# Designing an antibody against a Streptomyces kinase

The target is a serine/threonine protein kinase from Streptomyces, possibly a single domain of it: MLLDHEPKDLDTGQPVAVGFADEGDVYTLPGNEIEGWNGTMISLWSGRTTRLPSYEECTNMVDAEGTRKQQLTKNGVLCVRTSAGNIARLKLTALGSDGIGSDNRNMFDAVIWDAS

The starting antibody Fv, with each chain numbered sequentially: VH: QVQLQQPGAELVKPGASVKLSCKASGYDFEYWLMNWVKQRPGQGLEWIGNIDPGRGITHYNEKFKNKATLTVDTSSSTAYMQLSSLTSDDSAVYYCANRIRNNYYWGQGTLVTVSA VL: DIVMTQAAPSVPVTPGESVSISCRSSKSVQLSPNRNALYWFLQRPGQSPQLLIYRASNRASGVPDRFSGSGSGTAFTLRISRVEAEDVGVYYCLQTLQIPLTFGAGTKLELK

Every structure and outcome described here is a computational prediction, not a measurement.

## The heavy-chain loops and their light-chain neighbors

The first candidate, heavy Arg99→Asn, is expected to be a weaker binder than the starting design. In CDR-H3, the arginine hydrogen-bonds to two target loops, at the backbone of Asp22 and at Ser83. Asparagine is probably too short to span them, which seems to matter in this background. The variant has no reliable pose, so its own contacts are unknown.

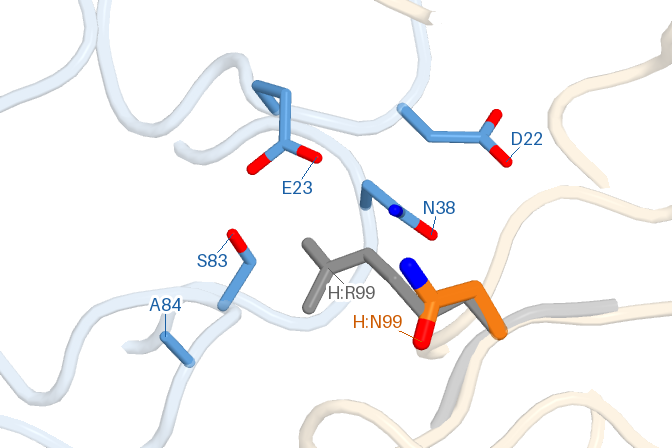
Heavy Arg99→Asn is overlaid on the earlier pose near target Asp22 and Ser83, with the old side chain gray, the new one orange and target residues blue. Dashes in these pictures mark polar contacts in a single prediction; some don't hold up in repeat predictions, and the text doesn't count them.

Heavy Tyr31→Gly/Arg101→Tyr also lowers predicted binding. In CDR-H1, Tyr31 lies against target Met41 and Arg68 and makes a backbone hydrogen bond with target Gly39. Heavy Arg101 bonds to the backbone of target Thr82, despite the like charge of target Arg81 nearby. Glycine removes packing surface and may loosen the loop, but with no dependable model, neither mutation can be singled out.

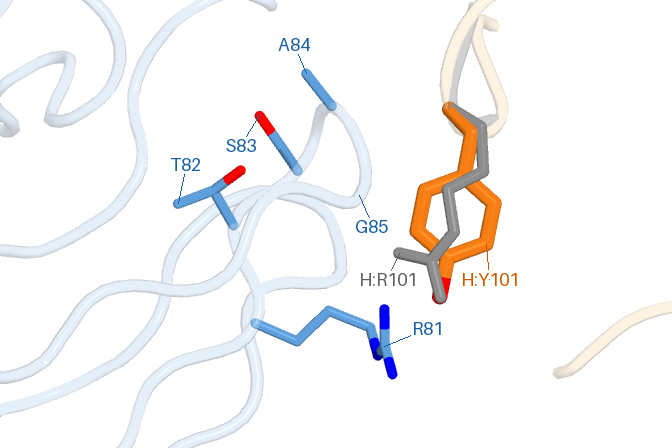
Heavy Arg101→Tyr is shown beside the target stretch from Arg81 to Gly85.

Next comes heavy Asn35→Arg/Gly54→Ile with light Leu97→Phe, again expected to be a weaker binder. The original residues only graze the target: heavy Asn35 at Asp22, heavy Gly54 at Arg68, and light Leu97 at Val18 and Ala21. Each replacement is bulkier, so crowding is plausible, though the new pose is too uncertain to show it.

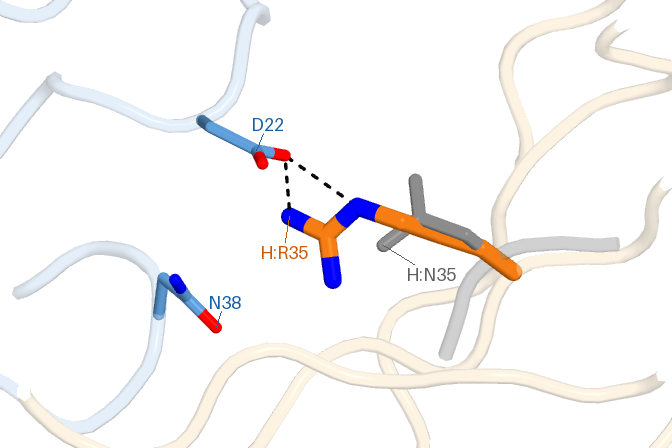
Heavy Asn35→Arg is shown with target Asp22 and Asn38.

Combining heavy Asp52→Ser/Arg101→Leu with light Arg35→Tyr gives a much weaker predicted binder, with no settled placement on the target. Heavy Asp52, in CDR-H2, forms a salt bridge with target Arg68. Light Arg35, in CDR-L1, pairs with an acidic cluster of target Asp9, Asp11 and Glu23. Neutral replacements cannot keep these salt bridges, a likely source of the loss.

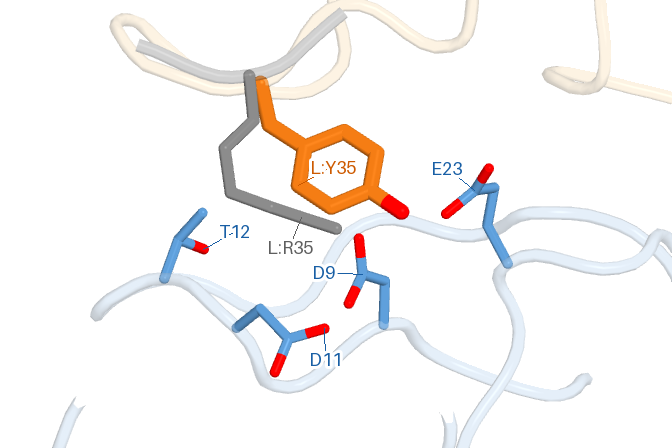
Light Arg35→Tyr is overlaid on the earlier pose among target Asp9, Asp11, Thr12 and Glu23.

Heavy Arg99→His with light Leu31→Gly is likewise expected to bind far more weakly. Histidine lacks the arginine's reach between target Asp22 and Ser83, while glycine removes the side chain resting on target Glu23. Both chains may lose a foothold at once, although no trustworthy structure emerges to confirm it.

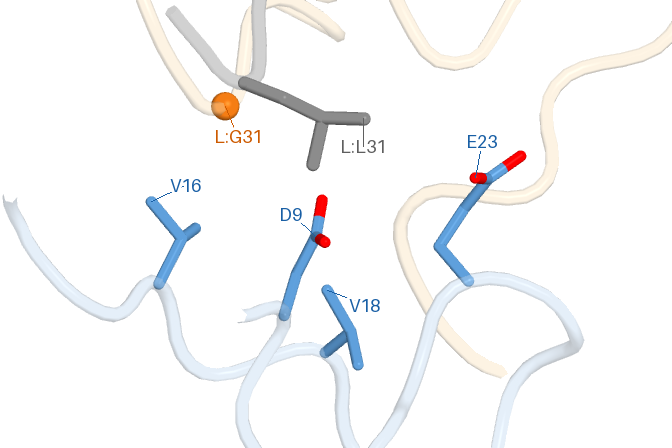
Light Leu31→Gly is overlaid on the earlier pose near target Val16, Val18 and Glu23.

For heavy Tyr31→Ser/Asn50→Ile/Asp52→Trp, the prediction is another much weaker binder, and the starting design remains the running best. Isoleucine cannot reproduce the hydrogen bond from heavy Asn50 to the backbone of target Phe20. Tryptophan puts neutral bulk where an acid meets target Arg68, and serine offers less packing than tyrosine. These are chemical inferences, since the new contacts are unresolved.

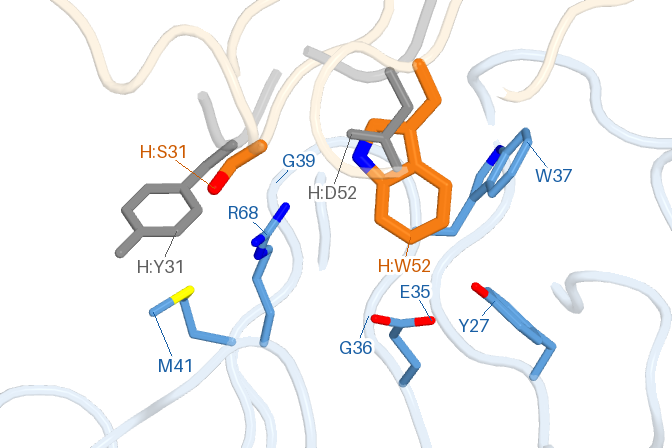
Heavy Tyr31→Ser/Asp52→Trp is shown with target Trp37, Gly39, Met41 and Arg68.

## Around target Asp22, Trp37 and Asn38

Heavy Leu33→Val with light Leu101→Lys is expected to be a stronger binder and becomes the running best. The valine keeps the leucine's packing against target Trp37 and Asn38, along with its backbone hydrogen bond to the latter. In CDR-L3, the lysine still touches target Ala21 and adds a salt bridge to target Asp22. Heavy Arg99 and light Thr96 now also nestle against that aspartate, and heavy Arg99 gains a backbone bond to target Asn38.

Lysine suits such a site because it has a greasy stem and a charged tip. Its salt bridge is the most visible explanation, but neither mutation is tested alone.

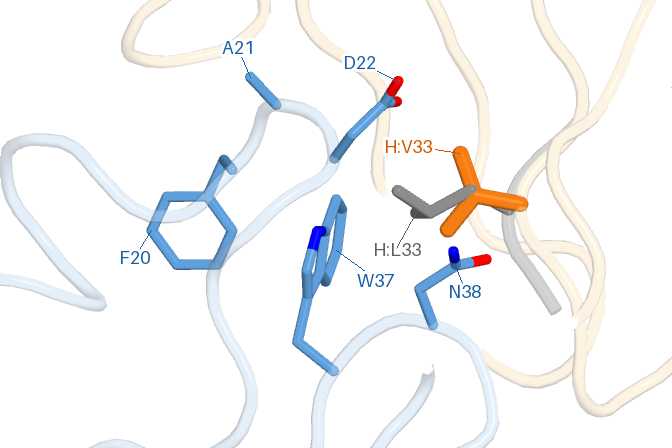
Heavy Leu33→Val is shown with target Phe20, Asp22, Trp37 and Asn38.

On this new background, heavy Asp52→Asn weakens predicted binding. Asparagine lies against target Trp37 but gives up the salt bridge to target Arg68, and the backbone bond between heavy Arg99 and target Asn38 disappears too. Because aspartate and asparagine are nearly the same size, this single mutation suggests that the negative charge matters.

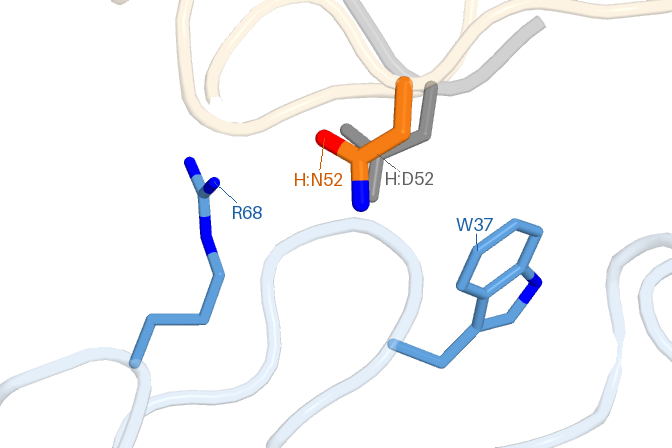
Heavy Asp52→Asn is shown with target Trp37 and Arg68.

Heavy Trp32→Gln with light Leu31→Glu/Lys101→His is expected to be a far weaker binder and cannot be placed with confidence. Glutamine removes the ring covering target Asn38 and Gly39. Glutamate brings negative charge to a position beside target Glu23, and the mostly neutral histidine is a poor substitute for lysine opposite target Asp22. Any of these could contribute.

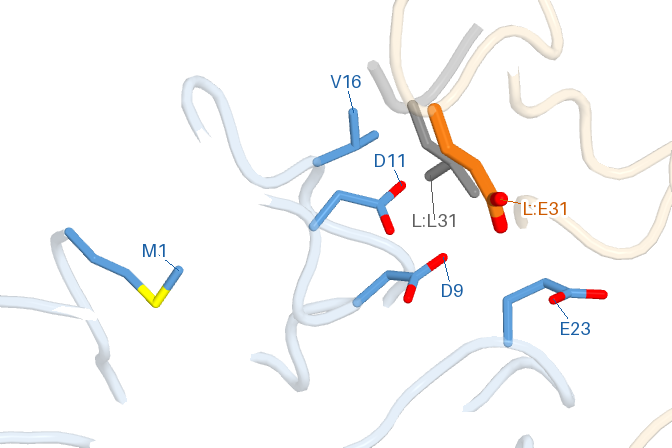
Light Leu31→Glu is shown near target Asp9, Asp11, Val16 and Glu23.

Heavy Trp32→Tyr alone yields a stronger predicted binder and is carried forward. The smaller ring covers the same target residues, Asn38 and Gly39. Elsewhere, heavy Arg55 no longer sits close to the like-charged target Arg68, while heavy Arg101 loses its bond to target Thr82. Reduced repulsion may help, but the contacts do not clearly explain the gain.

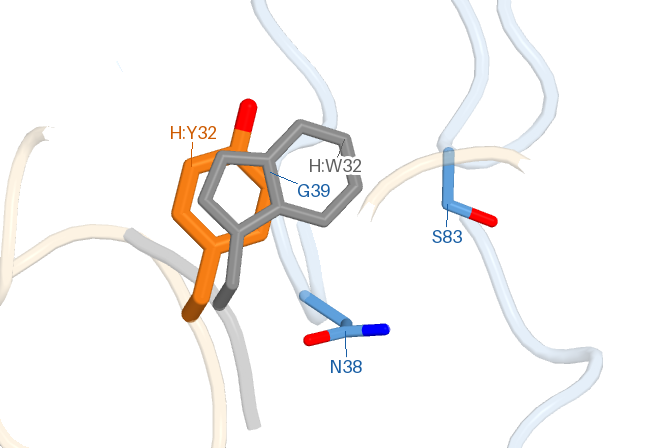
Heavy Trp32→Tyr is shown with target Asn38, Gly39 and Ser83.

## CDR-H1 and CDR-H3

Heavy Tyr31→Lys/Arg99→Asp with light Leu31→Asn is expected to bind much more weakly than the running best. No reliable pose results, but the earlier geometry suggests two charge conflicts: lysine near target Arg68 and aspartate near target Asp22. The light-chain mutation also replaces a nonpolar contact with target Glu23.

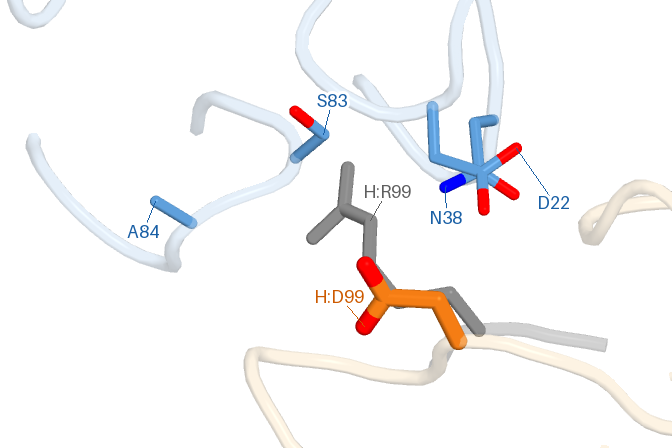
Heavy Arg99→Asp is shown with target Asp22, Asn38, Ser83 and Ala84.

Heavy Tyr31→Val with light Ile99→Val leaves predicted binding about the same, so neither is kept. Heavy Val31 preserves the backbone bond to target Gly39 and touches both it and target Arg68, suggesting that a ring is optional here. Light Val99 keeps target Ala21 but loses target Phe20. New hydrogen bonds, from heavy Arg55 to target Tyr27 and from light Thr96 to target Asp22, bring no net advantage.

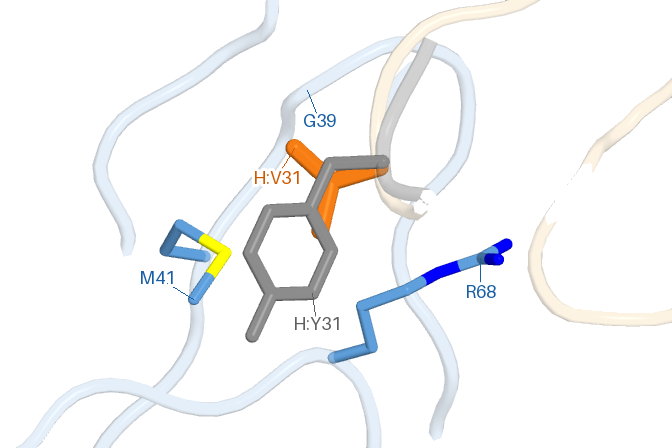
Heavy Tyr31→Val is shown with target Gly39, Met41 and Arg68.

Heavy Tyr31→Val/Arg99→Asn with light Val29→Ile is also expected to be a comparable binder, and the running best stands. Heavy Val31 behaves as before, and neither residue at light 29 makes steady target contact. Heavy Asn99 gives up target Ser83 but hydrogen-bonds to target Asp22 and retains the backbone bond to target Asn38.

This same asparagine lowers predicted binding in the starting design. Perhaps the arginine is dispensable now that light Lys101 pairs with target Asp22, although other residues differ too.

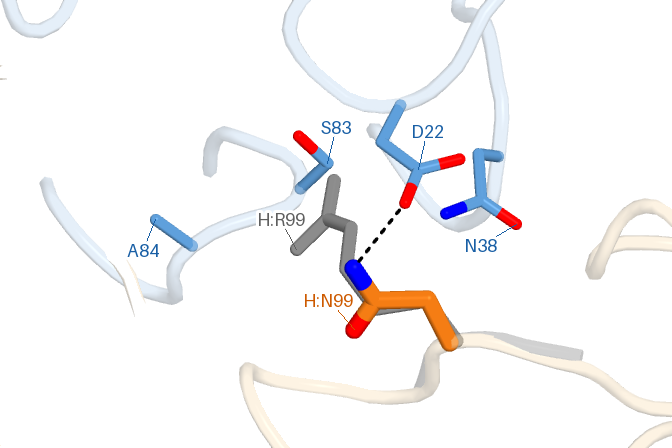
Heavy Arg99→Asn is shown with target Asp22, Asn38, Ser83 and Ala84.

With heavy Arg99→Asn/Arg101→Leu and light Val29→Ile, the candidate is expected to be a stronger binder, and all three mutations join the running best. Heavy Asn99 again bonds to target Asp22, and light Ile29 stays out of steady contact. Heavy Leu101 only brushes target Thr82 through Gly85, replacing an arginine that by now makes little contact itself. Its neighbor, heavy Asn102, gains a hydrogen bond to the backbone of target Ala84.

Leucine may let the loop settle by removing a charge near target Arg81. However, this candidate also differs from the previous one at heavy 31, so the leucine's effect is not isolated.

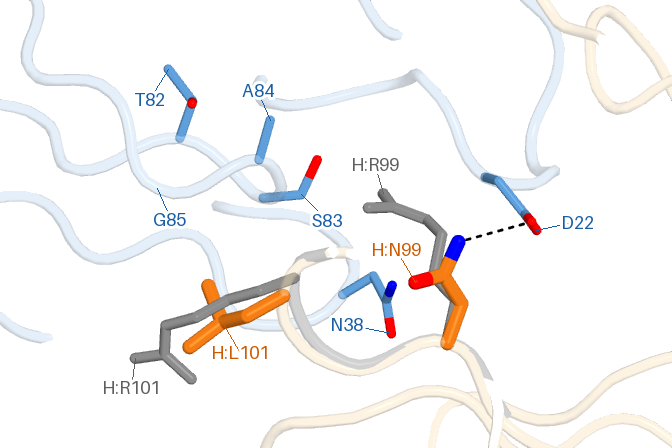
Heavy Arg99→Asn/Arg101→Leu is shown with target Asp22, Asn38 and Thr82 through Gly85.

## The acidic patches facing CDR-H2 and CDR-L1

Heavy Arg55→Gln with light Arg35→Ile is expected to be a much weaker binder and is not kept. Heavy Arg55 forms a salt bridge with target Glu35, while light Arg35 engages target Asp9, Asp11 and Glu23. The new pose is uncertain, but losing these attractions probably outweighs any relief of the repulsion between heavy Arg55 and target Lys69.

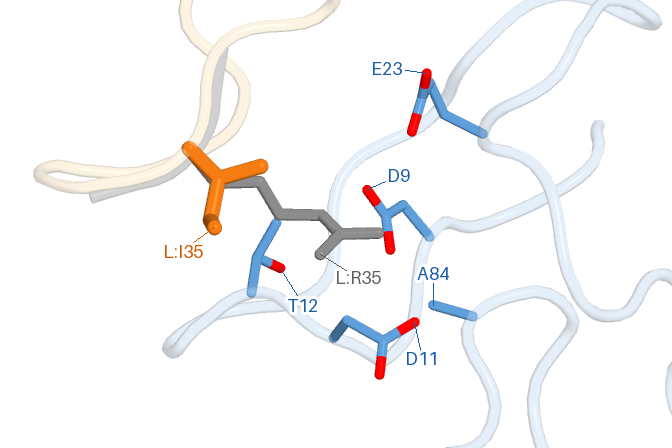
Light Arg35→Ile is overlaid on the earlier pose near target Asp9, Asp11, Thr12 and Glu23.

## What this target wants from a binder

The best design carries heavy Trp32→Tyr/Leu33→Val/Arg99→Asn/Arg101→Leu and light Val29→Ile/Leu101→Lys. It is expected to be a far stronger binder than the start, with moderate confidence in its modelled interface.

Its sequence is: VH: QVQLQQPGAELVKPGASVKLSCKASGYDFEYYVMNWVKQRPGQGLEWIGNIDPGRGITHYNEKFKNKATLTVDTSSSTAYMQLSSLTSDDSAVYYCANNILNNYYWGQGTLVTVSA VL: DIVMTQAAPSVPVTPGESVSISCRSSKSIQLSPNRNALYWFLQRPGQSPQLLIYRASNRASGVPDRFSGSGSGTAFTLRISRVEAEDVGVYYCLQTLQIPKTFGAGTKLELK

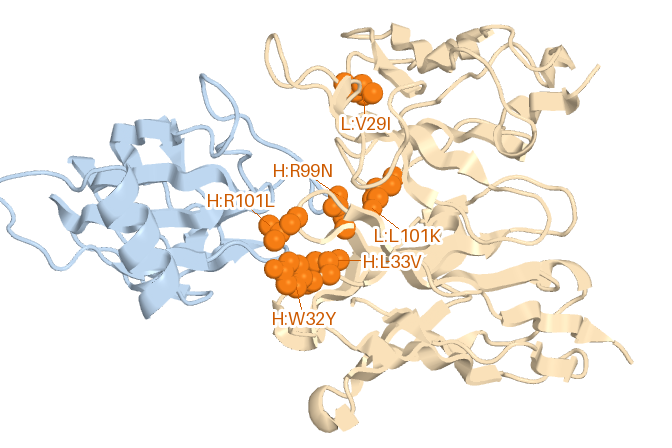
The final complex shows the target in pale blue and the binder in pale orange, with side chains that differ from the start as orange spheres.

The predictions favor matched charges: light Arg35 at the target's acidic cluster, light Arg55 at target Glu23, light Lys101 at target Asp22, heavy Arg55 at target Glu35, and heavy Asp52 at target Arg68. Only the last is probed by a single mutation.

They also favor a heavy CDR-H1 that lies along target Trp37 to Gly39 and bonds through its backbone, with tyrosine or valine at 31, tyrosine at 32 and a compact nonpolar residue at 33. Heavy 99 is best filled by a hydrogen-bond donor for target Asp22, with asparagine serving in the later backgrounds, and leucine fits alongside it at heavy 101. Light 31 appears to suit a nonpolar side chain against target Val16 and Glu23.

The predictions argue against neutralizing the salt bridges, placing acids near target Asp22 or Glu23, and adding bulk at several glancing contacts at once, though most of these warnings come from combined mutations.